# Mutations in a minibinder against a carboxypeptidase-like regulatory domain-containing protein from Cyclobacteriaceae

Target sequence: MEIKGKVLAKEGAPIEGATVMVVDGPGSWSDMAAITSKTGEFSLDVNEAGVFKVSVFFNNQSKNYSLEPSSKNQEIVFK

Starting binder sequence: SQEFAREIIELGRELRPLLPPEYRDEYRRLVYSLAIGAAQMEAAGIEPSPEERRQAASDIENFVEAALAASQ

A model of the two together, with the target as the first chain:
């Protein structure tokens, strides 16, 4: 199952090149980091349902978000 | 482009199955730290030297070798 997301700037533009990783959550397995695409999209594999803490690093800043596995992209605004 | 950061992540993913379970978290954090450094370098328009690319790969490979040795 996958955590799917899209990283956006405050003004709504997609953020390419952000580094994304699960840093906390249920289960004993998480994917490696991902790098957001030109459309701001990322996908992380997980082996259990539940709420995961996902860290997004961009522009020398790191911010955390609570996400769940979903078939739909979850929008993240990087403030 | 984020080619260097992606290479680091791909190598990290490929070697992860070799790790003893107790080293998975530390390994993920190492790969993440290396990928961040590479992504920052690329965002600044700095191209990695051949030595820097080799060193990043070696850091990952050496971690795996050390973890396997320590788990015996």
């Amino acid at each position: 199952m996958e955590i799917k997301g899209k990283v956006l700037a405050k003004e709504g533009a997609p953020i390419e090149g952000a580094t994304v990783m699960v840093v906390d959550g249920p289960g004993s397995w998480s994917d490696m980091a991902a790098i957001t695409s030109k459309t701001g999209e990322f996908s992380l594999d997980v082996n259990e349902a539940g709420v995961f803490k996902v860290s997004v690093f961009f522009n020398n800043q790191s911010k955390n978000y609570s996400l769940e596995p979903s078939s739909k992209n979850q929008e993240i605004v990087f403030k | 482009s984020q080619e260097f950061a992606r290479e680091i992540i791909e190598l990290g993913r490929e070697l992860r199955p070799l790790l003893p379970p107790e080293y998975r978290d530390e390994y993920r954090r190492l790969v993440y730290s290396l990928a961040i450094g590479a992504a920052q370098m690329e965002a600044a328009g700095i191209e990695p030297s051949p030595e820097e690319r080799r060193q990043a790969a070696s850091d990952i490979e050496n971690f795996v070798e050390a973890a396997l040795a320590a788990s015996q």

All structures and outcomes here were computed, and no affinity measurement supports them.

## R28E and A35T

In the starting design, which served as the first template, binder Arg28 touched target Met21 and Met32 and hydrogen-bonded to the Val22 backbone, while binder Ala35 grazed target Thr19. With R28E and A35T, predicted affinity was lower. The variant could not be placed reliably, but glutamate cannot donate arginine's hydrogen bond, which may have contributed.

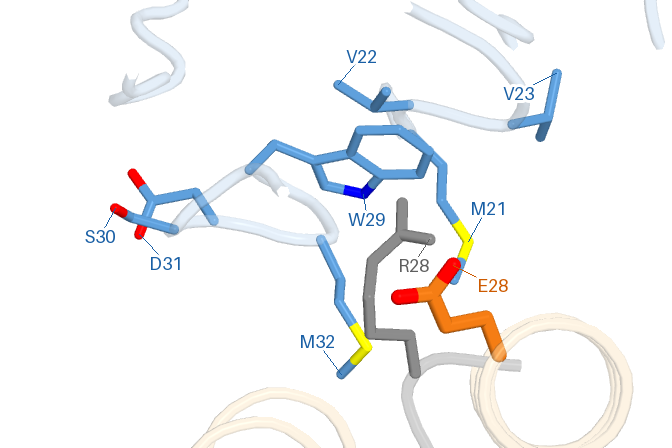
R28E near target Met21, Val22 and Met32, with the old side chain gray, the new one orange and target residues blue. In every panel, a dashed line is a polar contact in that particular model; the text counts only contacts that most of the models share.

## R6L, R13Q and R28D

Binder Arg6 lay against target Ile35, Arg13 formed a salt bridge with target Asp31, and Arg28 bonded to the target backbone. Replacing all three decreased predicted affinity sharply and left the binding geometry uncertain. Losing so much positive charge may have been unfavorable near an acidic target loop.

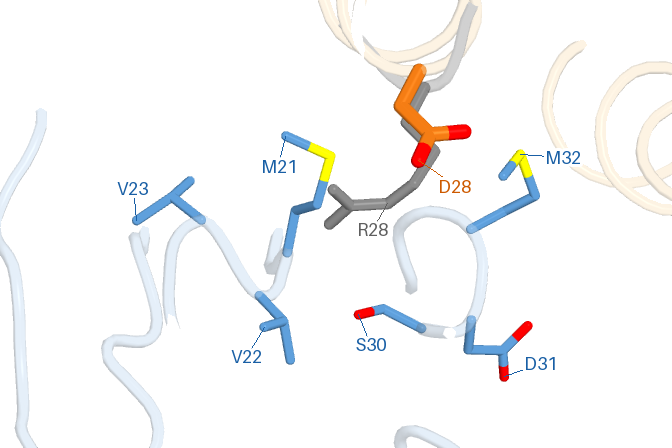
R28D near target Met21 and Met32, overlaid on the template's pose.

## G12I, R28H and Y32W

Binder Gly12 brushed target Met32, which Arg28 also touched. Binder Tyr32 contacted target Thr19, Met21 and Ala33 and hydrogen-bonded to Ser55. Predicted affinity was far lower after these mutations. No dependable complex emerged, so crowding by isoleucine or tryptophan remained conjecture.

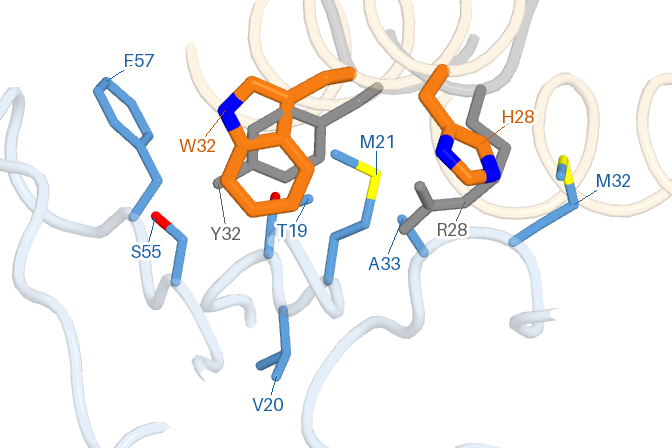
R28H and Y32W near target Met21, Met32 and Ser55, overlaid on the template's pose.

## R6I, R28K and Y32S

This variant altered the binder side chains meeting target Ile35 (Arg6), Val22 (Arg28) and Met21 (Arg28 and Tyr32). Predicted affinity decreased greatly, and the pose was unresolved. Lysine preserved the charge at position 28, but serine was probably too small to cover the surface beneath tyrosine.

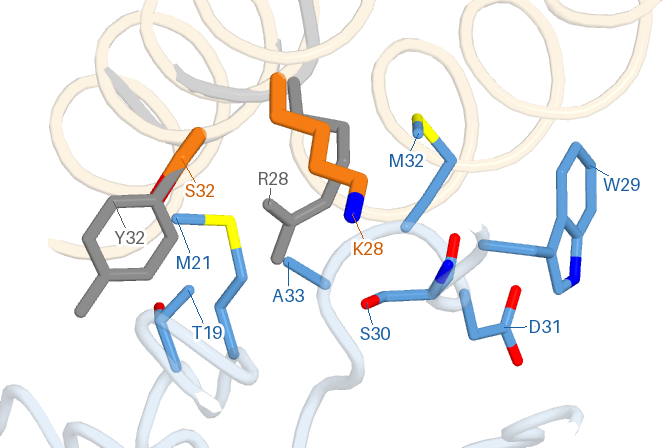
R28K and Y32S near target Thr19, Met21 and Met32, overlaid on the template's pose.

## Q2E and R28Q

Binder Gln2 rested on target Gly17 and Ile35, and Arg28 on Met21 and Met32. The variant had lower predicted affinity and no trustworthy placement. Both mutations made the binder more negative, perhaps a drawback near target Glu16 and Asp31.

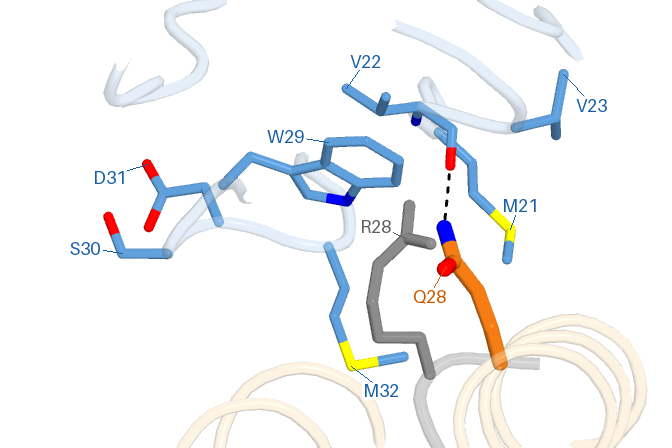
R28Q near target Met21, Val22 and Met32.

## R6L and A35L

Binder Arg6 contacted target Ile35, whereas Ala35 scarcely reached target Thr19. With leucine at both positions, predicted affinity was much higher, and this variant became the template.

Leu6 kept the contact with target Ile35, and Leu35 settled against Thr19. Binder Tyr32 left Thr19, gaining contact with target Val22 and hydrogen bonds to the Val22 and Met32 backbones, while Arg28 lost its Met21 contact and Val22 bond. Better nonpolar coverage of the target's strands probably helped, although neither leucine was tested alone.

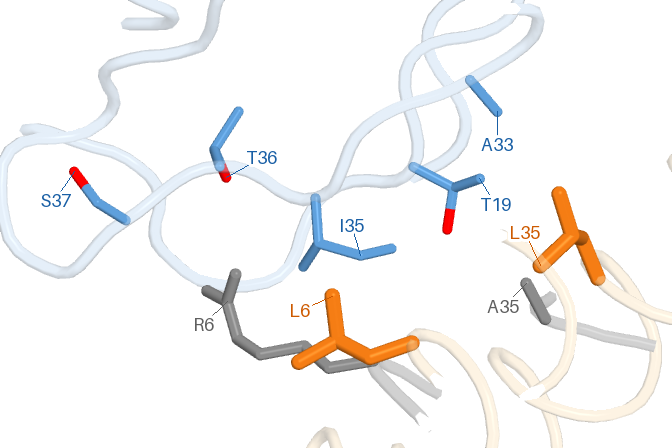
R6L and A35L near target Ile35 and Thr19.

## L6Q and I36A

In the new template, binder Leu6 covered target Ile35, and Ile36 touched target Met21 and Phe57. These mutations brought a large decrease in predicted affinity. Gln6 made only glancing contact with Ile35, Ala36 retained Phe57 alone, and binder Gln40 lost its contact with that ring. Thinner hydrophobic packing at both sites was the likely cause.

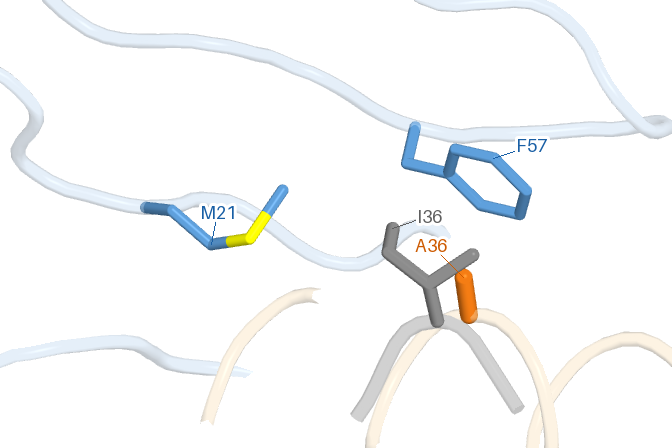
I36A beside target Met21 and Phe57.

## A5R, I36K and Q40R

Binder Ala5 touched target Ile35, Ile36 met Met21 and Phe57, and Gln40 lay on Phe57 while hydrogen-bonding to Asn60. Predicted affinity increased, and all three mutations were carried into the template.

Arg5 kept the Ile35 contact and added hydrogen bonds to target Thr19 and the Gly17 backbone. Lys36 held Phe57 but not Met21, and Arg40 preserved both of glutamine's interactions. Elsewhere, binder Leu19 reached target Trp29 and Arg24 bonded to the Gly27 backbone. Binder Arg28 exchanged Trp29 for Met21, and Tyr32 left Val22. The new bonds and added positive charge were plausible, though inseparable, sources of the gain.

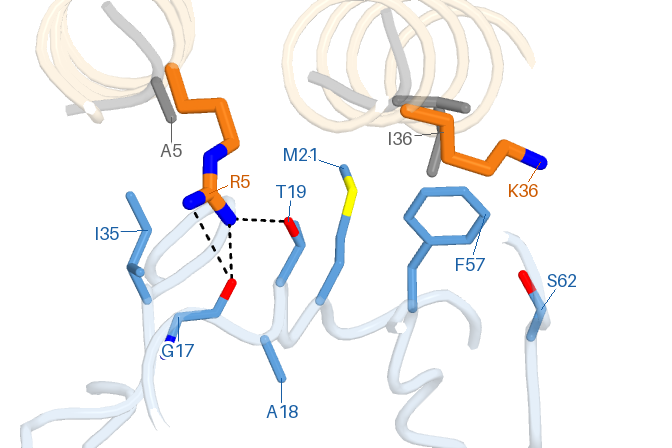
A5R and I36K near target Gly17, Thr19, Ile35 and Phe57.

## Q2H and G12A

Binder Gln2 contacted target Ile35, and Gly12 only skimmed target Met32. Predicted affinity was essentially unchanged, so the template was retained. His2 added a hydrogen bond to target Glu16, while Ala12 remained marginal. Binder Arg16 switched its backbone bond from target Ser30 to Trp29, Arg28 engaged Val23, and Leu19 lost Trp29. These gains and losses may have offset one another.

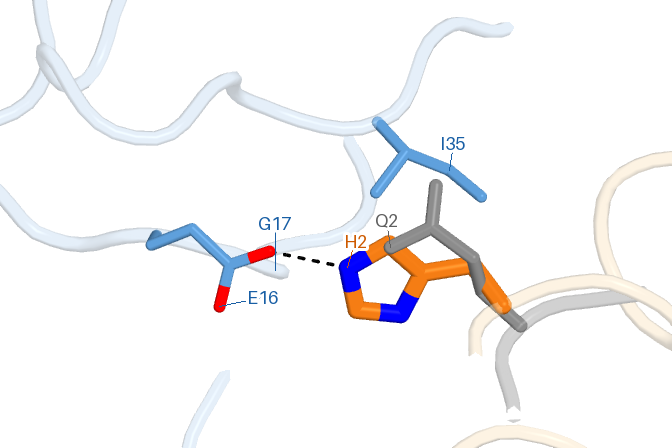
Q2H near target Glu16, Gly17 and Ile35.

## L6M, R16F and Y32M

Binder Leu6 met target Ile35, and Arg16 lay along target Trp29, Ser30 and Met32, bonding to the Ser30 backbone. Binder Tyr32 now touched target Met21, Val23, Ser55 and Phe57 and hydrogen-bonded to Ser55 and Ser62. For this variant, predicted affinity was lower.

Met6 still reached Ile35, but Phe16 kept only its Trp29 and Ser30 contacts, and the binder's Met32 only Met21 and Val23. Binder Arg24 also lost its bond to target Gly27. Nonpolar contact apparently did not compensate for the missing hydrogen bonds.

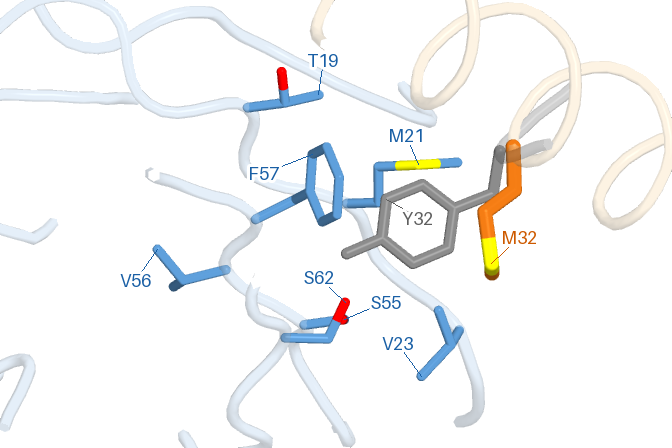
Y32M near target Met21, Val23, Ser55 and Ser62.

## I9W, R13Y and R16K

Binder Ile9 sat against target Ala33 and Ile35, Arg13 paired with Asp31, and Arg16 bonded to Ser30. A steep decrease in predicted affinity followed, with no credible arrangement of the chains. Tyrosine could not form the salt bridge, and tryptophan may have been too bulky for position 9.

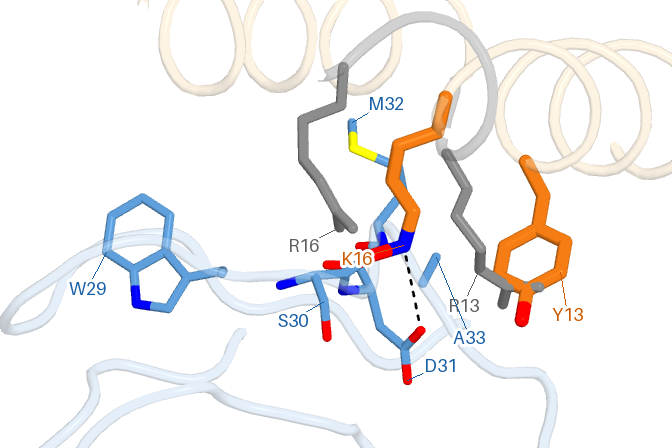
R16K and R13Y near target Trp29, Ser30 and Asp31.

## R16K, Y32F and L35N

Binder Arg16 bonded to target Ser30, Tyr32 bonded to Ser55 and Ser62, and Leu35 covered Thr19. Predicted affinity was much lower, and the modelled complex was unreliable. Although two mutations were conservative, phenylalanine lacks tyrosine's hydroxyl and lysine lacks arginine's flat guanidinium group. Either loss, or the polarity of asparagine, could have mattered.

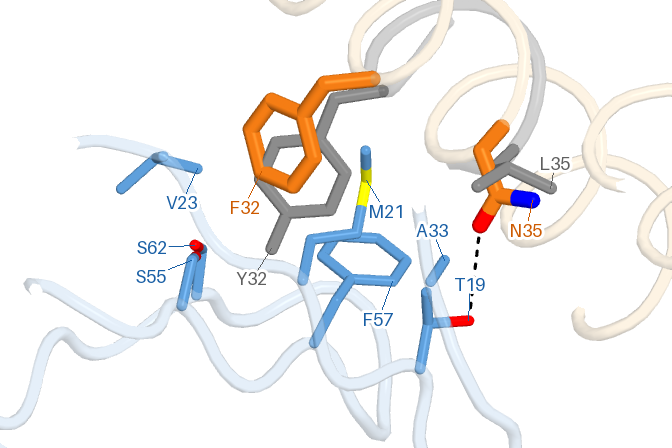
Y32F and L35N near target Thr19, Ser55 and Ser62.

## L6F and I9N

Binder Leu6 and Ile9 both contacted target Ile35, and Ile9 also reached Ala33. Mutating the pair decreased predicted affinity markedly. The pose was indeterminate, but a rigid ring and a polar amide probably suited this small hydrophobic patch less well than aliphatic chains.

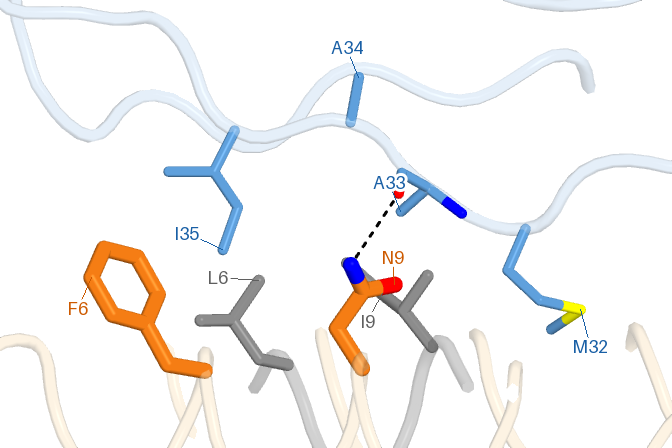
I9N and L6F near target Ala33 and Ile35.

## I9K, R16M and Y32K

Binder Ile9 touched target Ala33 and Ile35, Arg16 followed the Trp29 loop, and Tyr32 covered Met21 and Val23. The resulting predicted affinity was far lower, with no well-defined binding mode. The lysines would have placed charge on nonpolar surfaces, suggesting that positive charge was not useful everywhere.

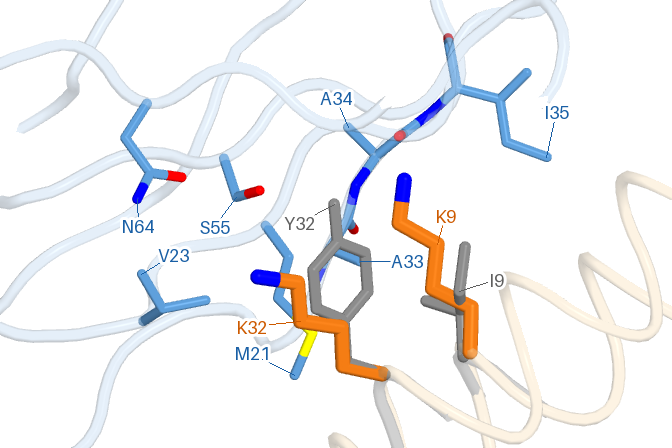
Y32K and I9K near target Met21, Val23 and Ile35, overlaid on the template's pose.

## R5W, R16M and A39V

Binder Arg5 hydrogen-bonded to target Gly17 and Thr19, Arg16 bonded to Ser30, and Ala39 abutted Phe57. Here predicted affinity decreased substantially, and the binder's position was doubtful. Methionine cannot donate a side-chain hydrogen bond, and tryptophan was unlikely to reproduce both made by Arg5.

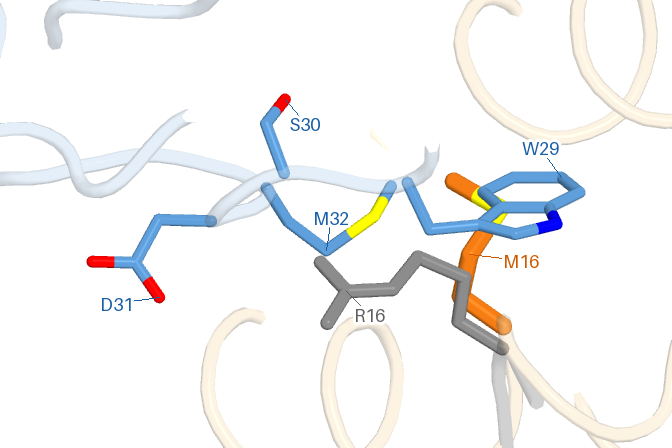
R16M near target Trp29, Ser30 and Met32, overlaid on the template's pose.

## R16H, R28Y and Y32A

Binder Arg16 gripped the target's Trp29 loop, Arg28 touched target Met21, and Tyr32 stretched from Met21 to Ser62. Predicted affinity was considerably lower. Tyr28 extended its contacts to target Val23 and Met32, but Ala32 kept only Met21, and His16 lost Ser30. The salt bridge from binder Arg13 to target Asp31 also disappeared. The extra packing seemingly could not offset these losses.

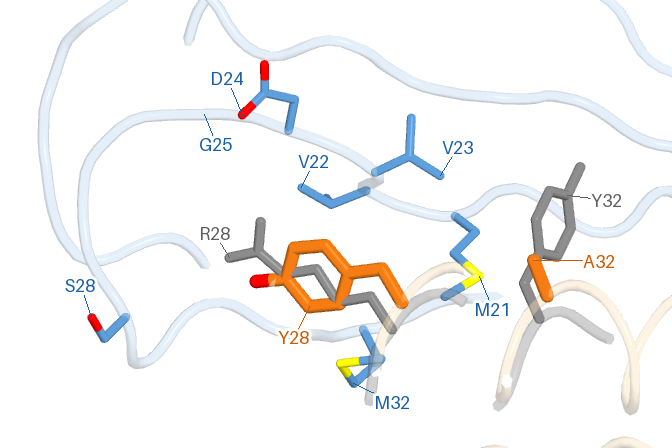
R28Y and Y32A near target Met21, Val23 and Met32.

## Y27I, L35F and A39D

Binder Tyr27, Leu35 and Ala39 contacted target Met32, Thr19 and Phe57, respectively. These mutations produced a large decrease in predicted affinity, and no convincing pose was obtained. Aspartate beside an aromatic face may have been costly, as may the altered shapes at positions 27 and 35.

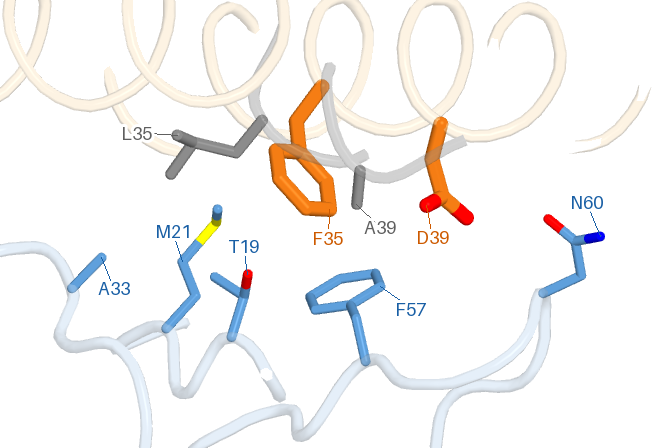
L35F and A39D near target Thr19 and Phe57.

## The design with A5R, R6L, A35L, I36K and Q40R

The best design combined these five mutations. Its interface was modelled with confidence, and its predicted affinity was much higher than that of the starting binder.

Final binder sequence: SQEFRLEIIELGRELRPLLPPEYRDEYRRLVYSLLKGAARMEAAGIEPSPEERRQAASDIENFVEAALAASQ

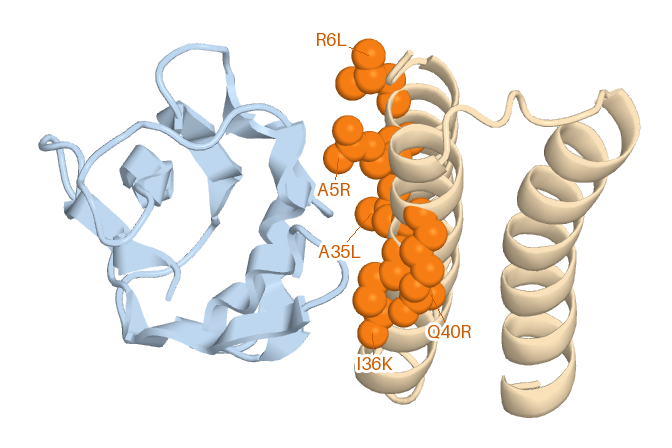
The whole final complex, with the target pale blue, the binder pale orange and side chains that differ from the start as orange spheres.

## What the predictions favored

Because mutations were always combined, preferences at individual positions remained inferences. The predictions favored aliphatic side chains on the target's strands: binder Leu6 and Ile9 against target Ile35, and binder Leu35 against Thr19. Binder Tyr32 supplied a ring for target Met21 and Val23 and a hydroxyl for Ser55 and Ser62, while Tyr27 and Val31 covered target Met32. Target Phe57 was met by the small Ala39 and the long Lys36 and Arg40 of the binder.

Arginine was favored where it could reach polar partners, with binder position 5 bonding to target Gly17 and Thr19, 13 to Asp31, 16 to Ser30, 24 to Gly27 and 40 to Asn60. Every variant that replaced binder Ile9, Arg16, Arg28 or Tyr32 had lower predicted affinity, although Arg28's shifting contacts did not explain its apparent importance. The predictions also argued against added acidic residues, and against short polar or aromatic replacements for the aliphatic contacts.